# Fitting a nanobody to an archaeal DtxR-type protein

Exposed backbone, prolines and small polar side chains give a binder little to grip, and the charged groups among them are already well served by water. That is the problem posed by this largely helical site on an archaeal HTH dtxR-type domain-containing protein. The binder is a nanobody (VHH). Every structure and effect on binding below is a computed estimate, presumably sensible but never measured.

Target sequence: MRKAKDYLLTIYTLQRKYKVARVRDVANYLGLTKAAVTITVKGLVRRGLVKHERYSYIELTPQGESLAVPLYTSAQRLAAIFRELGMSSAIARSTAEYIVVSAPGNVLSQFLTALEAFKKGG

Starting nanobody: QVQLVESGGGLVQAGGSLRLSCAASGFTFSSYTMAWYRQAPGKEREWVAAITPGDGTPKYADSVKGRFTISRDNAKNTVYLQMNSLKPEDTAVYYCYVLIDDDYWGQGTQVTVSA

Structure prediction before any mutation:
């Protein structure tokens, strides 16, 4: 189940960076084989979260977007804080993404709220 | 523990309206996308509508755009589906859904639209 969050966040991130998300790009981004990505993407298609035609890009559906965008927004918020703390942009981004897809939802929400409050009060 | 409890289903004539509610507990409601799915007899479960965290941006399946409205009340931990201009093809069990660390589903509420 964390797998779905990983994929949705990655697909959206690649679309923002390159305008398109391909199976090979998702595989490279996540450090997985194209075969493993294809299997998972078929599951996401069946769940109505993405569309993927043969030889084409992976596209988020409106439902997939509604799940991916909040993850992306949280990752951007957290990465910005990490850069202010002195992390390189690449490490800030990857660390933020890892936390966003891995942390229990209540933990992540409270963490971001606390960090943002500290930053503003600091 | 995550709980989703749907209510508001029933029998209604074509052209009529129903409002579904889903009471949520066991997670920080305002931090998650909430969604409605439906499953008609002999068909696969299909997505109907979703609303993003916070104040919420609604999104809809093409088959329900303009007829259904999803909304949320974060103070009451409740998501709503206002269904207007109902058609017989809207007949289904409607499920509330959230993705947290796993998929969580309500038990569903039956909506039956008679011709």

Numbering runs sequentially along each chain, with no antibody scheme applied. Each mutant is made from the best design so far and compared with it.

## CDR1 against the target backbone

As far as predicted binding goes, S31I+Y32S is detrimental. In the starting binder, S31 only grazes target S109, while Y32 lies against target G105 and hydrogen-bonds to its backbone. The mutant has no reliable modelled pose. Serine is probably too short to stand in for the tyrosine, but the two changes cannot be judged separately.

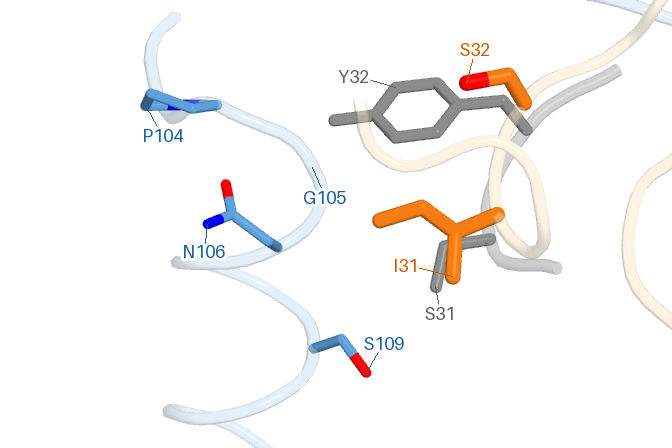
S31I+Y32S near target P104, G105, N106 and S109, with old side chains in gray, new ones in orange and target residues in blue. Throughout, dashed lines are the polar contacts of just the one model drawn; a bond that most other predictions lack is treated as absent in the text.

For T33L, the result is a loss of predicted binding relative to the starting design. Binder T33 hydrogen-bonds to the backbone of target S66 and rests against S66 and L67. The mutant cannot be placed with confidence, but leucine has no hydroxyl for that bond and may be too large for the space.

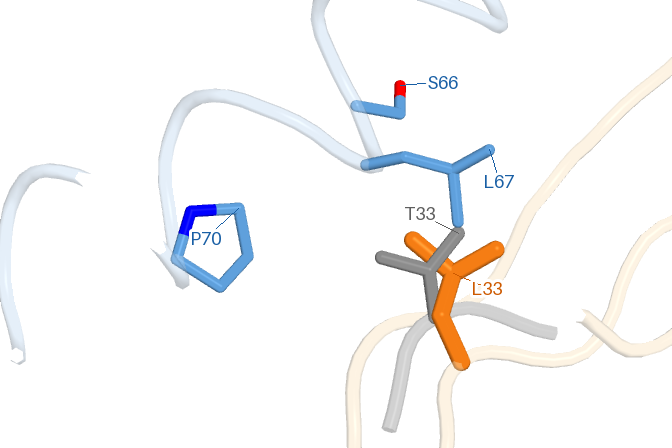
T33L beside target S66, L67 and P70.

The S31V mutant is predicted to bind far more tightly than the starting design and becomes the best design so far. Where serine brushes target S109, valine settles against target G105. Glycine leaves its backbone uncovered, and a compact, branched nonpolar side chain plausibly covers it without the cost of stripping water from a hydroxyl.

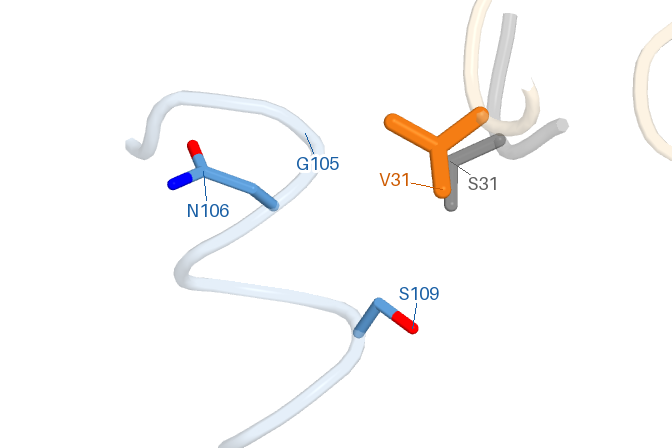
S31V beside target G105, N106 and S109.

## CDR3 and the CDR1 contact at G105

Introducing L99V+D102Y sharply lowers the binder's predicted affinity. In CDR3, L99 makes a nonpolar contact with target L67, and D102 just reaches target M1. No dependable pose emerges for the mutant. Valine may fall short of L67, or tyrosine may crowd the target's N terminus.

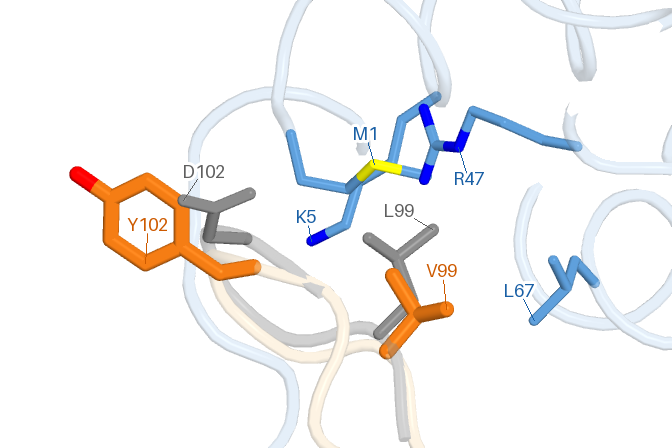
L99V+D102Y with target M1, K5, R47 and L67.

The calculations indicate that V31P+Y97M strongly disfavors complex formation. It replaces the valine on target G105 and a CDR3 tyrosine that lightly touches target R47 and Q63, and the resulting pose is uncertain. Proline could distort CDR1 by restricting its backbone, while losing the ring could unsettle the base of CDR3.

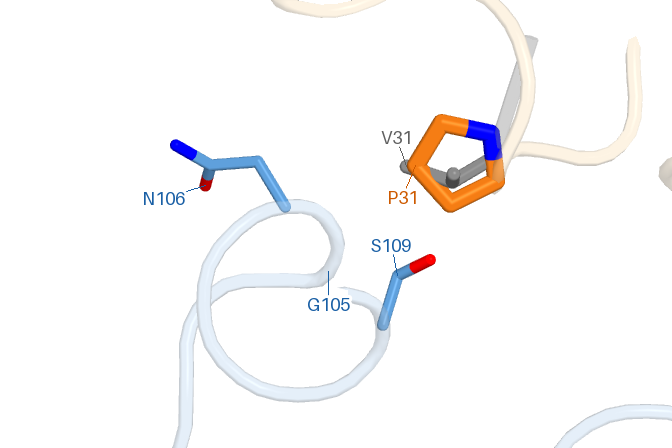
V31P beside target G105, N106 and S109.

For modelled binding, V31Y is highly detrimental. The valine's contact with target G105 gives way to an arrangement that cannot be confidently predicted. Since this change comes alone, it suggests that position 31 has room for a small hydrophobic group but accommodates a long aromatic one poorly.

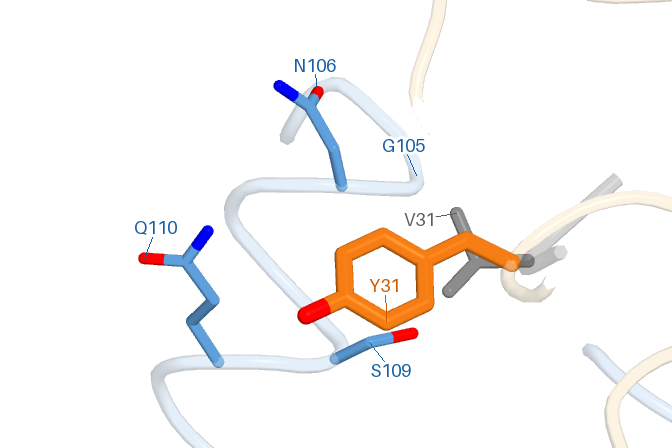
V31Y with target G105, N106, S109 and Q110.

## CDR2 and the loops around it

With V31S+G54D, the result is a large loss of predicted binding. Back at position 31, serine only skims target G105 and S109. Position 54 in CDR2 makes no lasting target contact as either glycine or aspartate. Undoing S31V is the likeliest cause, although a cost from G54D cannot be excluded.

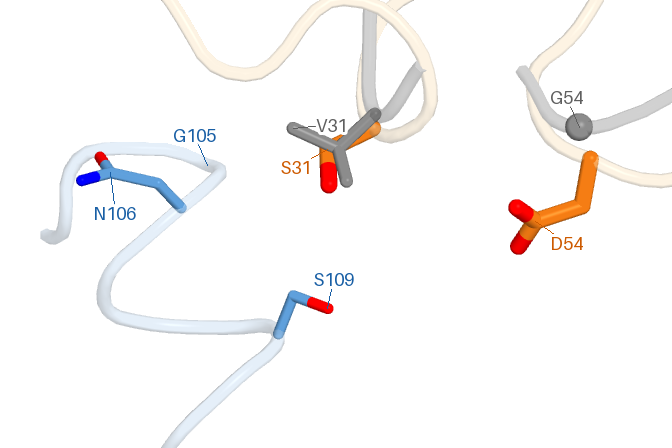
V31S+G54D with target G105, N106 and S109.

The L99R mutant is expected to bind far less tightly than the best design so far. It gives up the leucine that meets target L67 and has no trustworthy pose. A long, positively charged side chain may be unwelcome near the target's own basic residues, including K5 and R47.

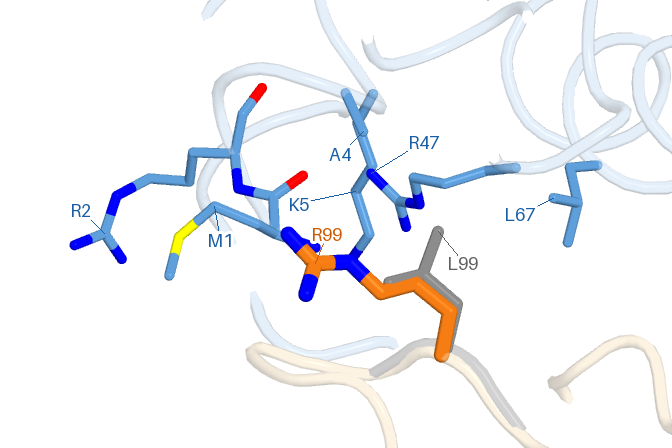
L99R, overlaid on the earlier design's pose, with target M1, R2, A4, K5, R47 and L67.

Introducing V31S+G56R greatly lowers computed affinity. Here S31 hydrogen-bonds to target S109, which apparently does not make up for the valine's packing on G105. Neither glycine nor arginine at binder position 56 holds a steady target contact. Elsewhere, binder W47 loses a hydrogen bond to target Q63 and binder T52 leaves target P70, so the damage may extend beyond CDR1.

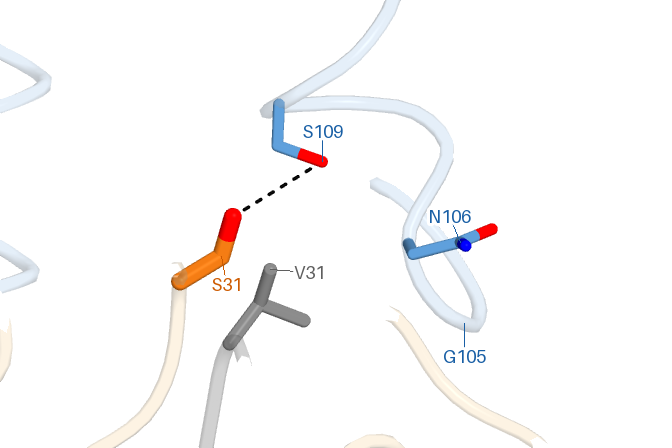
V31S beside target G105, N106 and S109.

In the calculations, P53I+D103N strongly disfavors the complex. Beforehand, binder P53 sits against target P70, and binder D103 forms a salt bridge with target R47. Isoleucine removes the ring that constrains CDR2, and asparagine removes the charge. Either could matter, and the mutant's placement is too uncertain to tell which.

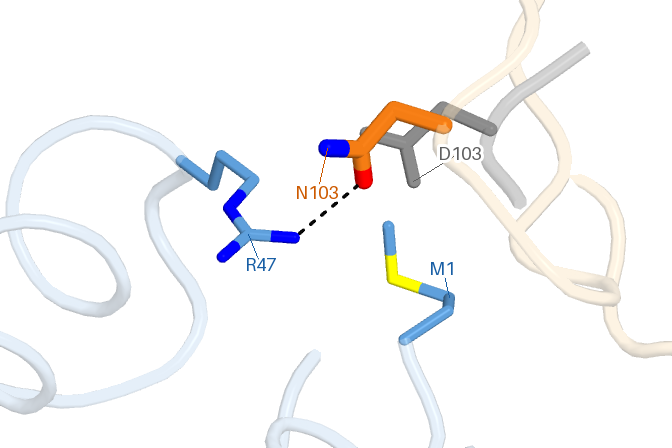
D103N with target M1 and R47.

## The P62 to S66 helix face and the interface rim

As far as predicted binding goes, K59Y+D102S is beneficial, and both changes join S31V in the best design so far. Binder K59 touches target P62 and forms a salt bridge with E65. Tyrosine gives up that charge pair and lies across P62, E65 and S66. Binder position 102 only grazes target M1 before and after, while binder L99 shifts from target L67 to M1. A broad ring on the helix may be worth more than an exposed salt bridge, though neither change is tested alone.

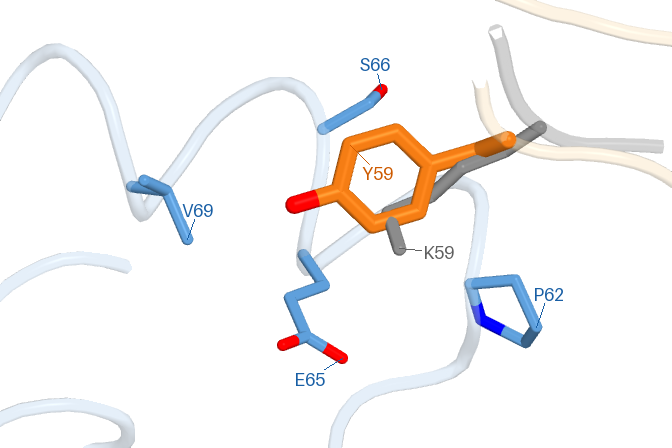
K59Y beside target P62, E65, S66 and V69.

For V31A+D103S, the result is a loss of predicted binding against this new design. Alanine makes only glancing contact with target G105, N106 and S109. Binder D103 by now scarcely reaches target R47, and serine there has no steady partner. Binder Y32 gains hydrogen bonds to target N106, while binder T33 loses its packing on target S66. The outcome fits a need for valine's extra bulk, although D103S may contribute.

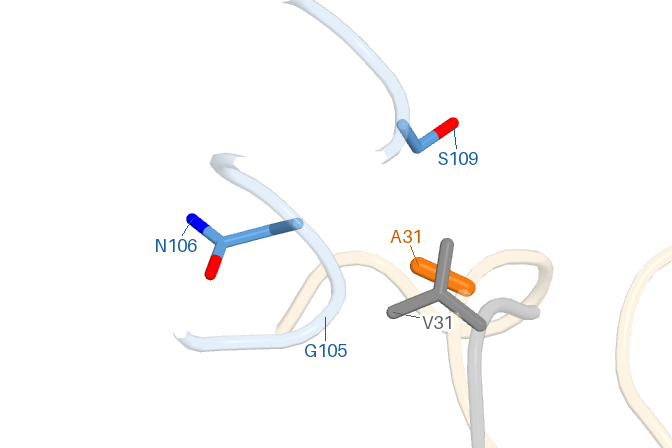
V31A beside target G105, N106 and S109.

The Y32Q+Y59R mutant is modelled as binding less tightly than the best design so far. Glutamine loses the tyrosine's backbone hydrogen bond and nearly all contact with target G105. Arginine still covers target P62, E65 and S66, adding a salt bridge to E65 and a hydrogen bond to S66. Binder L99 also regains target L67, and the backbone of binder I100 bonds to target K5. With these gains elsewhere, losing Y32 is the more plausible cause.

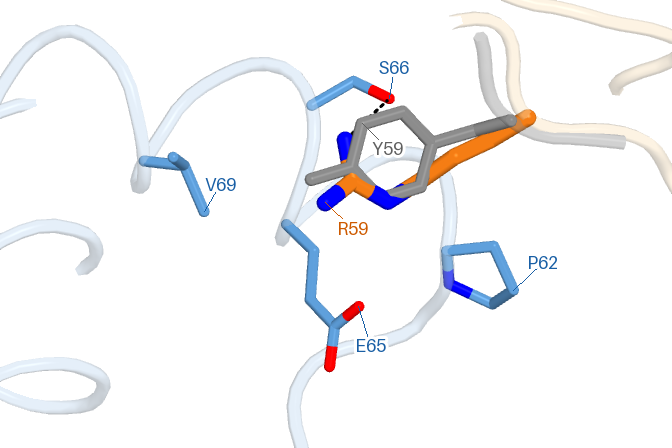
Y59R beside target P62, E65, S66 and V69.

Introducing L99E+D101S leaves predicted affinity about the same, and the pair is not carried forward. Glutamate rests on target M1 as leucine does, and binder position 101 loses a faint contact with M1. In CDR1, Y32 gains hydrogen bonds to target N106, while T28 loses its packing on N106 and T33 its packing on target S66 and L67. Position 99 thus need not be hydrophobic in this setting, and the nearby basic target residues may suit glutamate better than arginine.

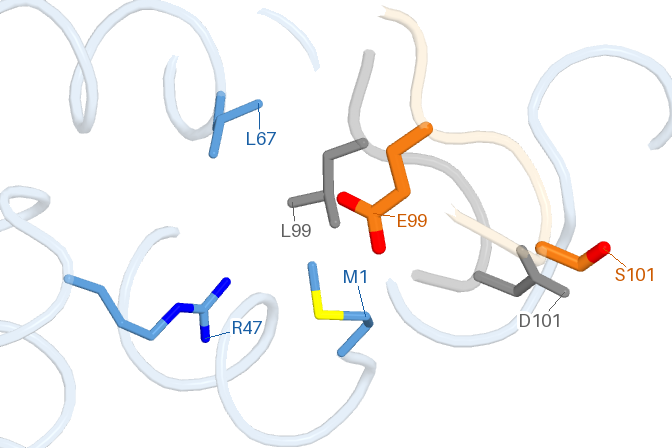
L99E+D101S with target M1, R47 and L67.

The calculations indicate that Y59M strongly disfavors complex formation. Methionine keeps contact with target E65 and S66 but loses P62. New packing of binder Y37 on target Q63 and binder L99 on target L67 does not compensate. This single change supports a role for the tyrosine, probably because its rigid ring spans more of the helix.

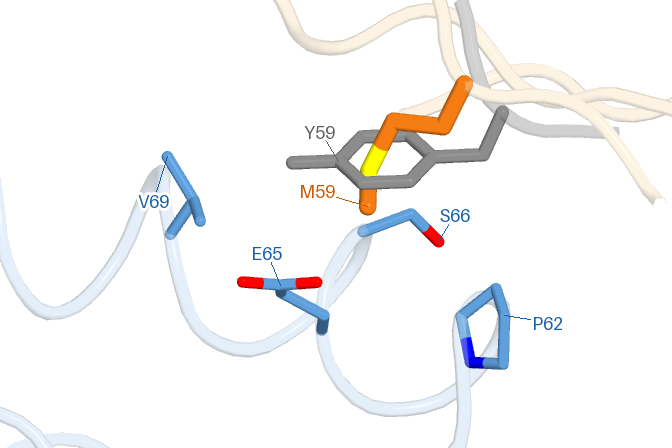
Y59M beside target P62, E65, S66 and V69.

For expected binding, Y59H+D103K is highly detrimental. It replaces the tyrosine spanning target P62, E65 and S66 and the aspartate near target R47, and yields no convincing pose. Histidine's smaller ring may cover the helix less well, and lysine may be repelled by R47, but their shares of the loss are unknown.

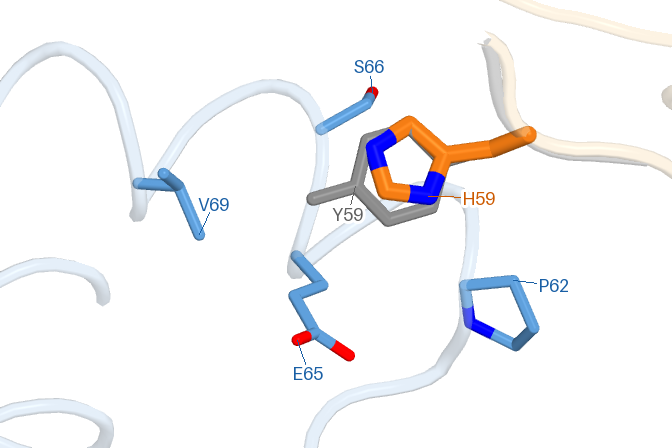
Y59H, overlaid on the earlier design's pose, with target P62, E65, S66 and V69.

## The whole interface

The best design overall carries S31V+K59Y+D102S. It is predicted to bind far better than the starting nanobody, with moderate confidence in the modelled interface.

Final nanobody: QVQLVESGGGLVQAGGSLRLSCAASGFTFSVYTMAWYRQAPGKEREWVAAITPGDGTPYYADSVKGRFTISRDNAKNTVYLQMNSLKPEDTAVYYCYVLIDSDYWGQGTQVTVSA

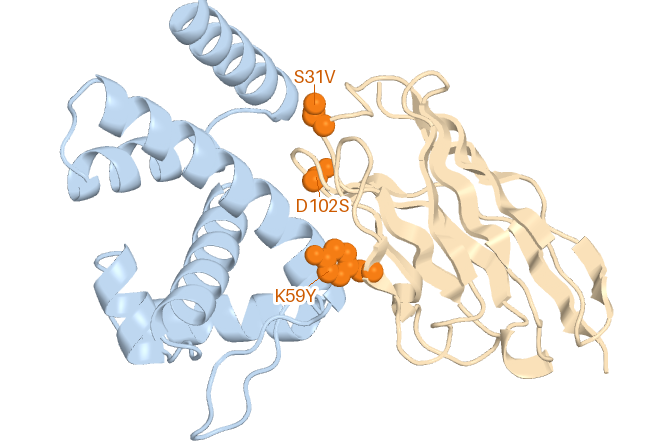
The final complex, with the target in pale blue, the binder in pale orange and side chains that differ from the start as orange spheres.

The predictions favor close coverage of two target patches. At target G105, they favor a compact hydrophobic side chain at binder position 31, with valine ahead of both serine and tyrosine. Beside it, binder Y32 supplies packing and a backbone hydrogen bond, and binder T28 meets target N106. Along the target helix from P62 to P70, they favor tyrosine's broad ring at binder position 59 and threonine's small size and hydroxyl at 33. Binder W47, T52 and P53 complete the packing there, and Y37 hydrogen-bonds to target Q63, though none of these is tested alone.

CDR3 appears more adaptable, accepting serine at 102 and glutamate at 99, each within a paired change. The predictions argue against arginine at 99, leucine at 33, methionine at 59, and side chains much smaller or larger than valine at 31. Mutants that replace Y32 or D103 also fare worse, although always alongside another change. Added hydrogen bonds and salt bridges do not rescue the mutants that give up packing on G105, so the modelled preference is to preserve that fit first.